The target is a lytic transglycosylase from Burkholderiales, possibly a single domain of it.

Target sequence: MDVTSFIALAAVCAPLVHASTARAIVSTESTFNPNAIGVVAGNLTRQPRNPQEALATARSLRDQKRNFSVGLAQINVSNLDRFGLSLEDGFDSCKNLQAMQAVLTECFDRAGPVDGSQGALRRALSCYYSGNFTTGFRHGYVDRVVSDARKTARAPP

Starting nanobody, numbered sequentially along the chain: DVQLVESGGGSVQAGGSLRLSCAASGRTSSIAITAWFRQAPGKEREFVVAINWSNGITSYADSVKGRFTISVDNAKDTVYLQMNSLKPEDTAVYYCAAIVLGRGGSDIKLYWGLGTQVTVSS

The structures and changes in binding described here all come from computation, and none has been measured.

The first mutant carries I33->L in CDR1, where isoleucine lies against L9 and V12 of a target helix. Predicted binding is reduced, so the starting design remains the template. Leucine keeps L9 and reaches A8 but leaves V12. The two side chains are equal in size, which suggests that the position of the branch matters here.

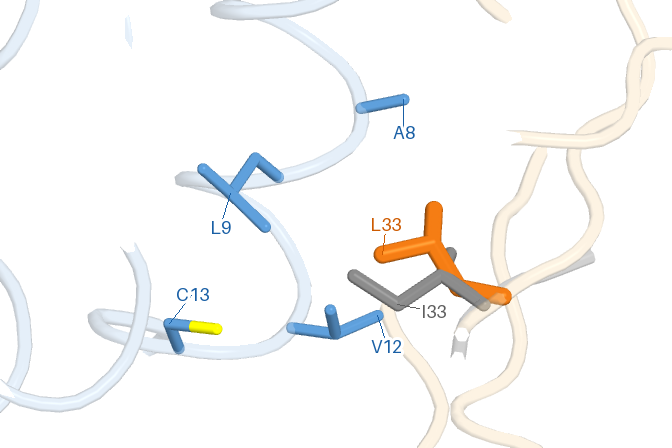
I33->L beside target A8, L9, V12 and C13, with the old side chain gray, the new one orange and the target's residues blue. Here and below, any dashes link polar atoms that lie close in one sampled model; the discussion ignores those that don't recur across predictions.

Next is S106->V in CDR3. The serine touches target P34 and F91 and forms a hydrogen bond with N35. Predicted binding is much weaker, and the mutation is dropped. The mutant cannot be placed reliably on the target, so its contacts are unknown, but valine has no hydroxyl for N35 and may also crowd the site.

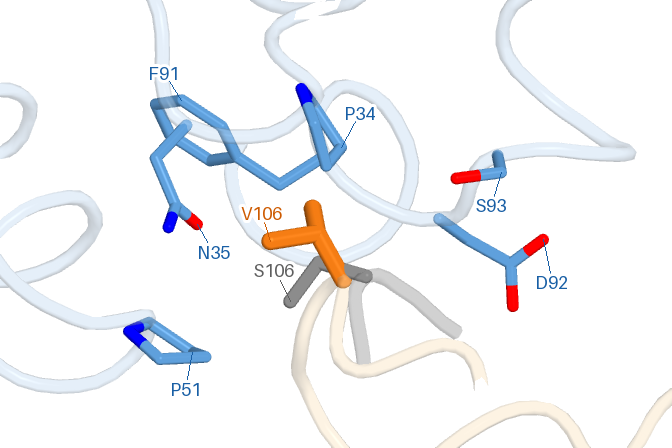
S106->V with target P34, N35, F91 and their neighbors.

G104->H adds a side chain to CDR3 where glycine only grazes target E88, F91 and D92. Predicted binding is essentially unchanged, and the template keeps its glycine. Histidine meets target P51 and Q52, hydrogen bonding to the latter, while binder I99 gains contact with target L9. The new hydrogen bond may do little more than replace bonds to water.

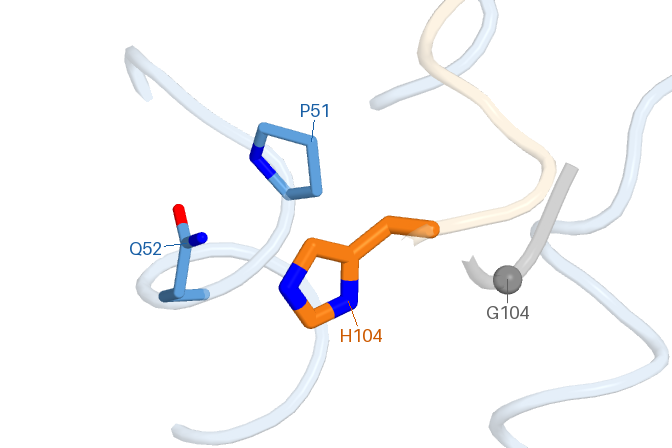
G104->H with target P51 and Q52.

At the base of CDR3, I99->L replaces a residue that just brushes target S5, A8 and L9. Predicted binding is improved, and this mutant becomes the template. Leucine settles against all three, and binder L110 now touches target T4. Moving the branch one carbon outward probably puts nonpolar bulk where it can cover the helix.

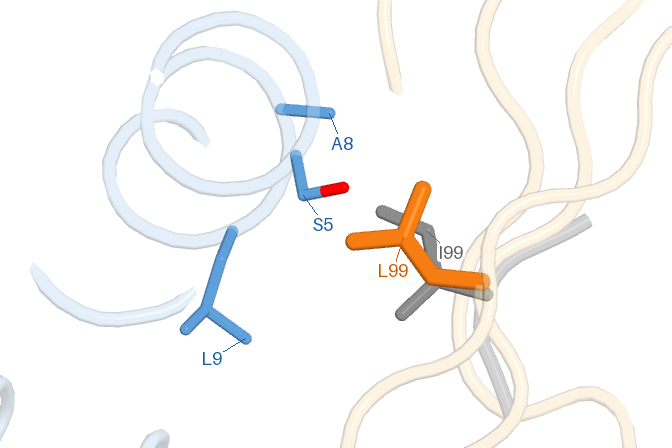
I99->L with target S5, A8 and L9.

A double mutant combines I33->Y and S106->Y. In the template, I33 contacts target L9 and V12, and S106 rests on P34. The pair is predicted to diminish binding greatly and is discarded. No dependable binding arrangement emerges. Either ring could be too large for its site, but the two effects cannot be separated.

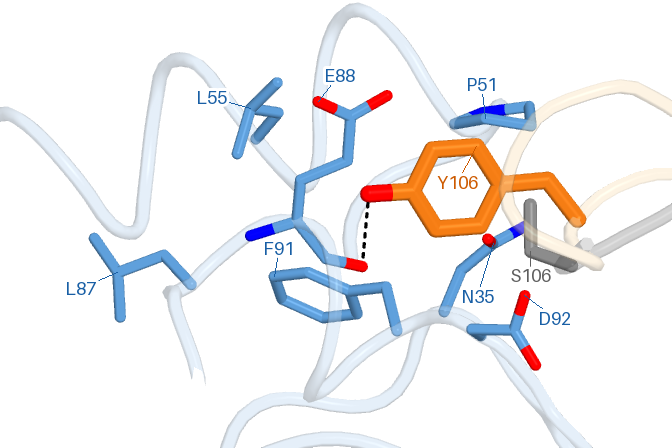
S106->Y, one of the two mutations, with target N35, P51, F91 and nearby residues.

G105->W alters a CDR3 glycine whose backbone hydrogen bonds to target S93, including a link to that residue's own backbone. Predicted binding is sharply reduced, so glycine stays. Tryptophan lies against target D92 and C94 and retains a bond to S93, but the link between backbones is gone. Glycine likely permits a close approach that a bulky side chain prevents.

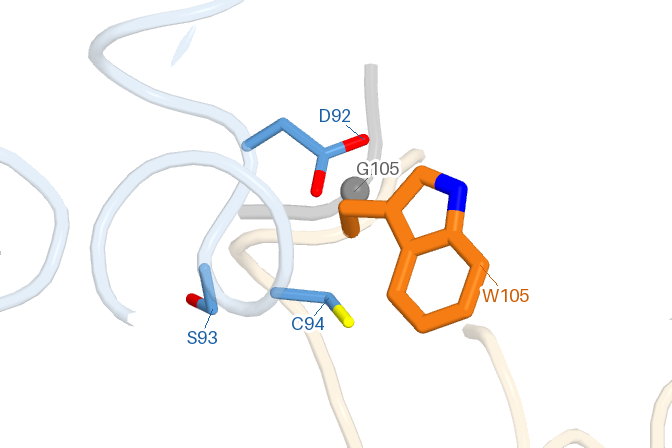
G105->W with target D92, S93 and C94.

The next mutant pairs S59->T with L99->M. In CDR2, S59 touches target A11 and hydrogen bonds to its backbone, while L99 covers S5, A8 and L9. Predicted binding is about the same, and neither mutation is adopted. All these contacts survive, plausibly because threonine preserves the hydroxyl and methionine offers a similar nonpolar surface.

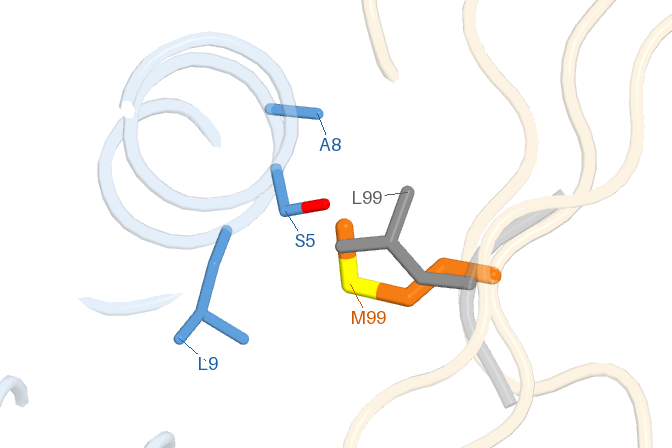
L99->M, one of the two mutations, with target S5, A8 and L9.

T58->Y changes a CDR2 residue that has only a glancing contact with target V12. Predicted binding is weaker, and the template stands. Tyrosine finds no lasting partner, and binder L99 loses its contact with target L9. The ring may shift the nanobody indirectly, although the contacts do not show how.

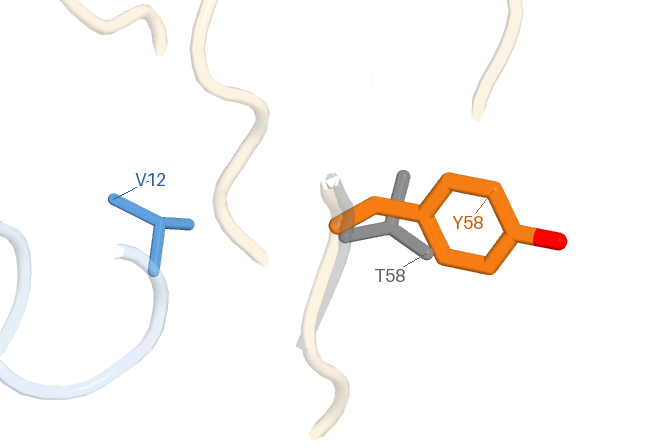
T58->Y with target V12.

D107->R reverses the charge of a CDR3 residue that sits against target P51. This is predicted to diminish binding substantially, and aspartate is retained. Arginine still touches P51, and binder S106 now does too, so the contacts do not explain the loss. The charge or the shape of the loop may be responsible.

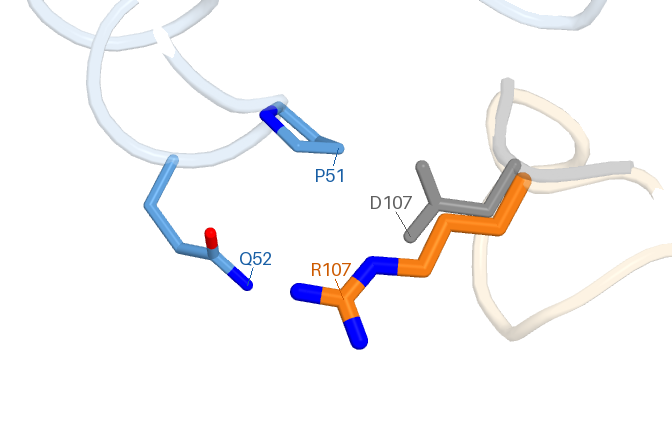
D107->R with target P51 and Q52.

Farther along CDR3, L110->Y replaces the leucine that contacts target T4. Predicted binding is greatly reduced, and the mutation is set aside. The position of the nanobody on the target becomes uncertain. One possibility is that a rigid ring does not fit beside the start of the helix.

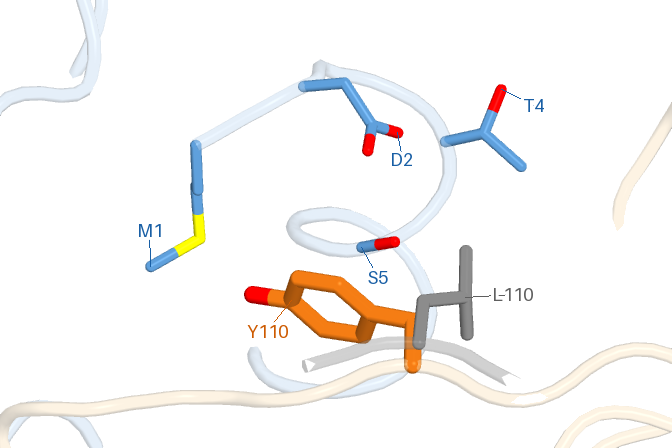
L110->Y with target M1, D2, T4 and S5.

S106->D puts a negative charge where serine rests on target P34. Predicted binding is far weaker, leaving the template as it was. Aspartate contacts target P51 instead. Binder F37 gains target I7, but L99 loses A8 and G105 loses its hydrogen bonds to S93. The carboxylate seems to displace the loop from its backbone anchor.

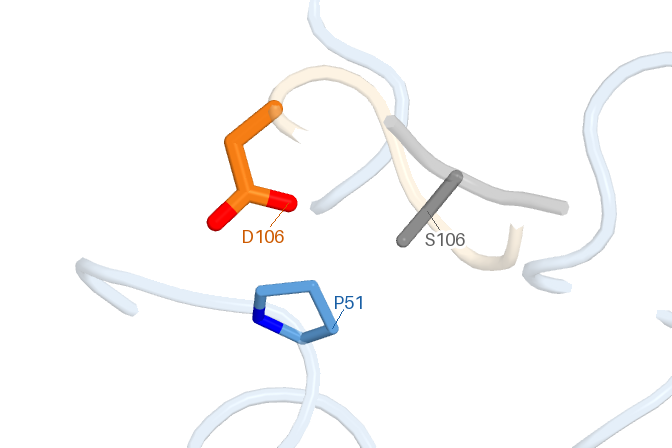
S106->D with target P51, the previous binder superimposed on the new pose.

G104->Y returns to the glycine that skims target E88, F91 and D92. Predicted binding is stronger, and the mutant takes over as the template. Tyrosine spreads across target P51, Q52 and L55. Histidine reached only the first two, so the benefit probably comes from a larger, less polar ring that also covers L55.

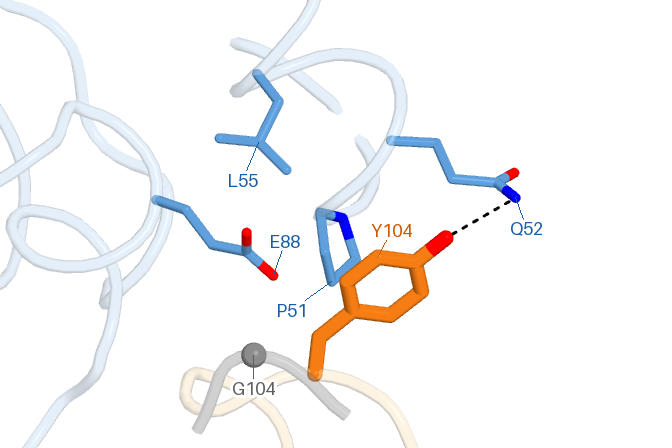
G104->Y with target P51, Q52, L55 and E88.

I33->V and L101->K are then made together. I33 touches target L9 and V12, whereas L101 in CDR3 has no consistent contact. The combination is predicted to boost binding, and both mutations enter the template. Valine gives up L9 but holds V12, and lysine forms a salt bridge with target D92. That charge pair is a plausible source of the gain, though neither mutation is tested alone.

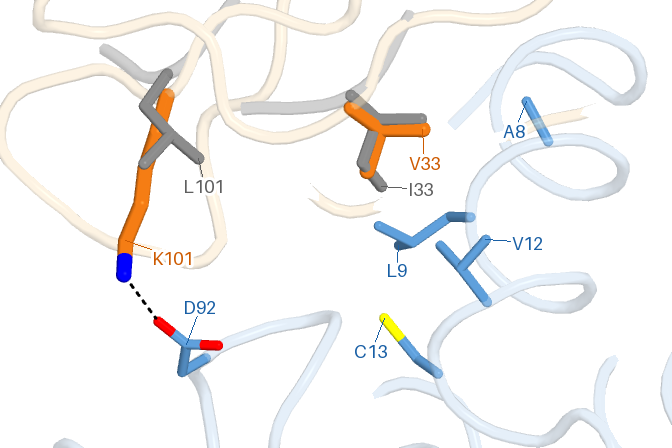
I33->V and L101->K with target A8, L9, V12, C13 and D92.

S59->M removes the hydroxyl from the serine that touches target A11 and bonds to its backbone. Predicted binding is effectively unchanged, and serine is kept. Methionine loses the hydrogen bond but stays against A11 and extends to target P15. The added nonpolar contact may make up for the missing bond.

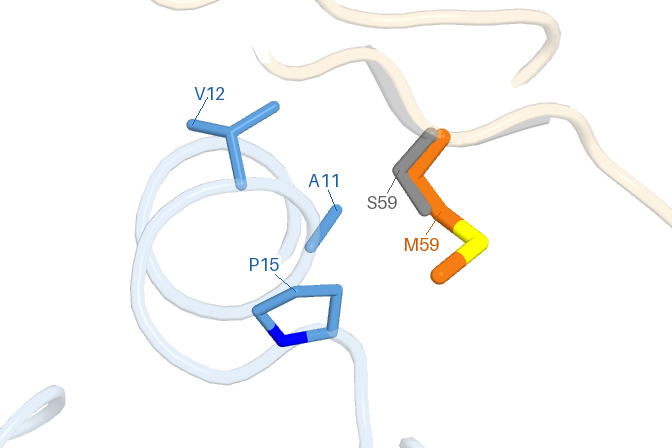
S59->M with target A11, V12 and P15.

Another double mutant joins S106->D to L110->V. Here S106 contacts target P34 and hydrogen bonds to N35, and L110 touches T4. Predicted binding is reduced, and neither mutation is carried forward. Aspartate moves to target F91, valine moves to S5, and binder F47 gains A8. Meanwhile, Y104 loses target P51 and L55, and G105 loses its link to the S93 backbone. That link also broke with S106->D alone, which casts suspicion on aspartate without clearing valine.

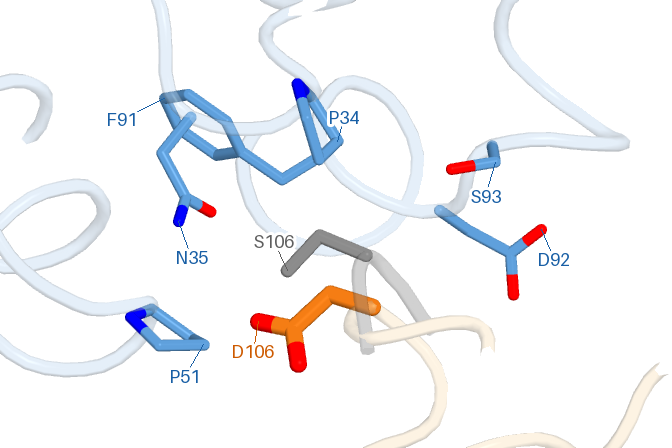
S106->D, one of the two mutations, with target P34, N35, F91, S93 and their neighbors.

L110->W puts the largest side chain in place of the leucine on target T4. Predicted binding is much weaker, so leucine remains. Tryptophan hydrogen bonds to target S5 and lies against S5 and A8, and binder F47 gains A8. However, L99 loses both S5 and A8, and binder I57 loses target V12. The ring appears to take over surface that L99 already covered well.

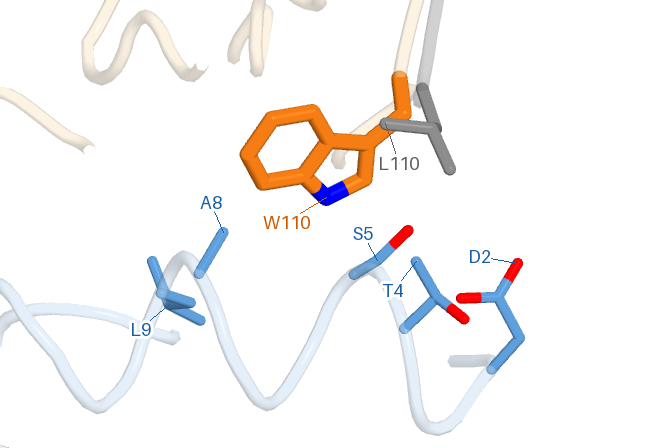
L110->W with target D2, T4, S5, A8 and L9.

In CDR2, N52->S shortens a side chain that touches target V12. Predicted binding shows no real change, and the template keeps asparagine. Serine maintains the contact, suggesting that the amide contributes nothing special there.

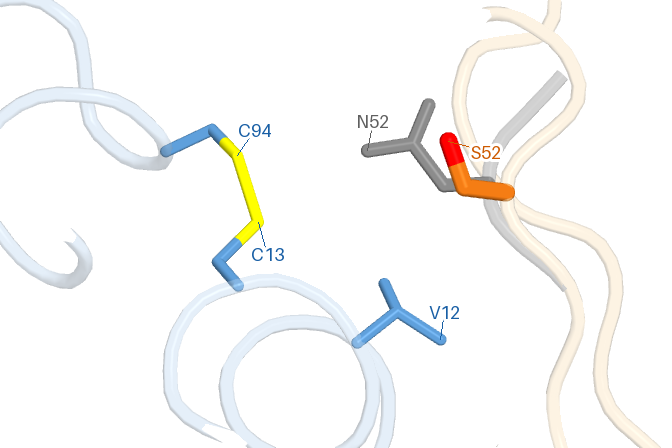
N52->S with target V12, C13 and C94.

The best design overall carries I33->V, I99->L, L101->K and G104->Y. Its predicted binding is far stronger than that of the starting nanobody, and its interface is modelled with confidence.

Final sequence: DVQLVESGGGSVQAGGSLRLSCAASGRTSSIAVTAWFRQAPGKEREFVVAINWSNGITSYADSVKGRFTISVDNAKDTVYLQMNSLKPEDTAVYYCAALVKGRYGSDIKLYWGLGTQVTVSS

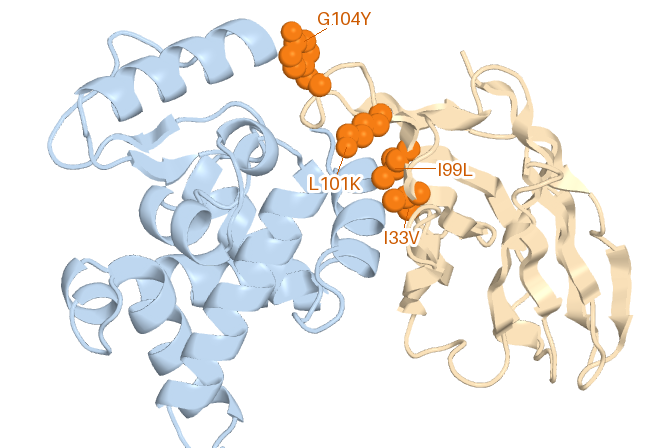
The final complex, with the target pale blue, the binder pale orange and the side chains that differ from the start as orange spheres.

Against this target, the predictions favor a well-fitted, largely nonpolar surface along the helix from T4 to V12. Binder F37, F47, L110 and W112 cover its T4, I7, A8 and A11, while V33, N52 and I57 gather around its V12. At the edges, binder I108 meets target M1 and E44 meets P156. Leucine at binder position 99 covers target S5, A8 and L9 better than isoleucine does. Position 33 seems to prefer a beta-branched residue that holds the V12 contact. There is more freedom at 52, which accepts serine, and at 59, where either a hydroxyl or a longer nonpolar chain serves.

On the neighboring target surface, the predictions favor tyrosine at binder position 104 over target P51, Q52 and L55, glycine at 105 for backbone bonding to S93, and a small serine at 106 beside P34 and N35. Lysine at 101 opposite target D92 also looks useful, although its evidence is shared with V33. They disfavor leucine at 33, tyrosine at 58, tryptophan at 105, valine or aspartate at 106, arginine at 107 and large rings at 110. Added bulk is predicted to help where it reaches uncovered target surface without dislodging the contacts already in place.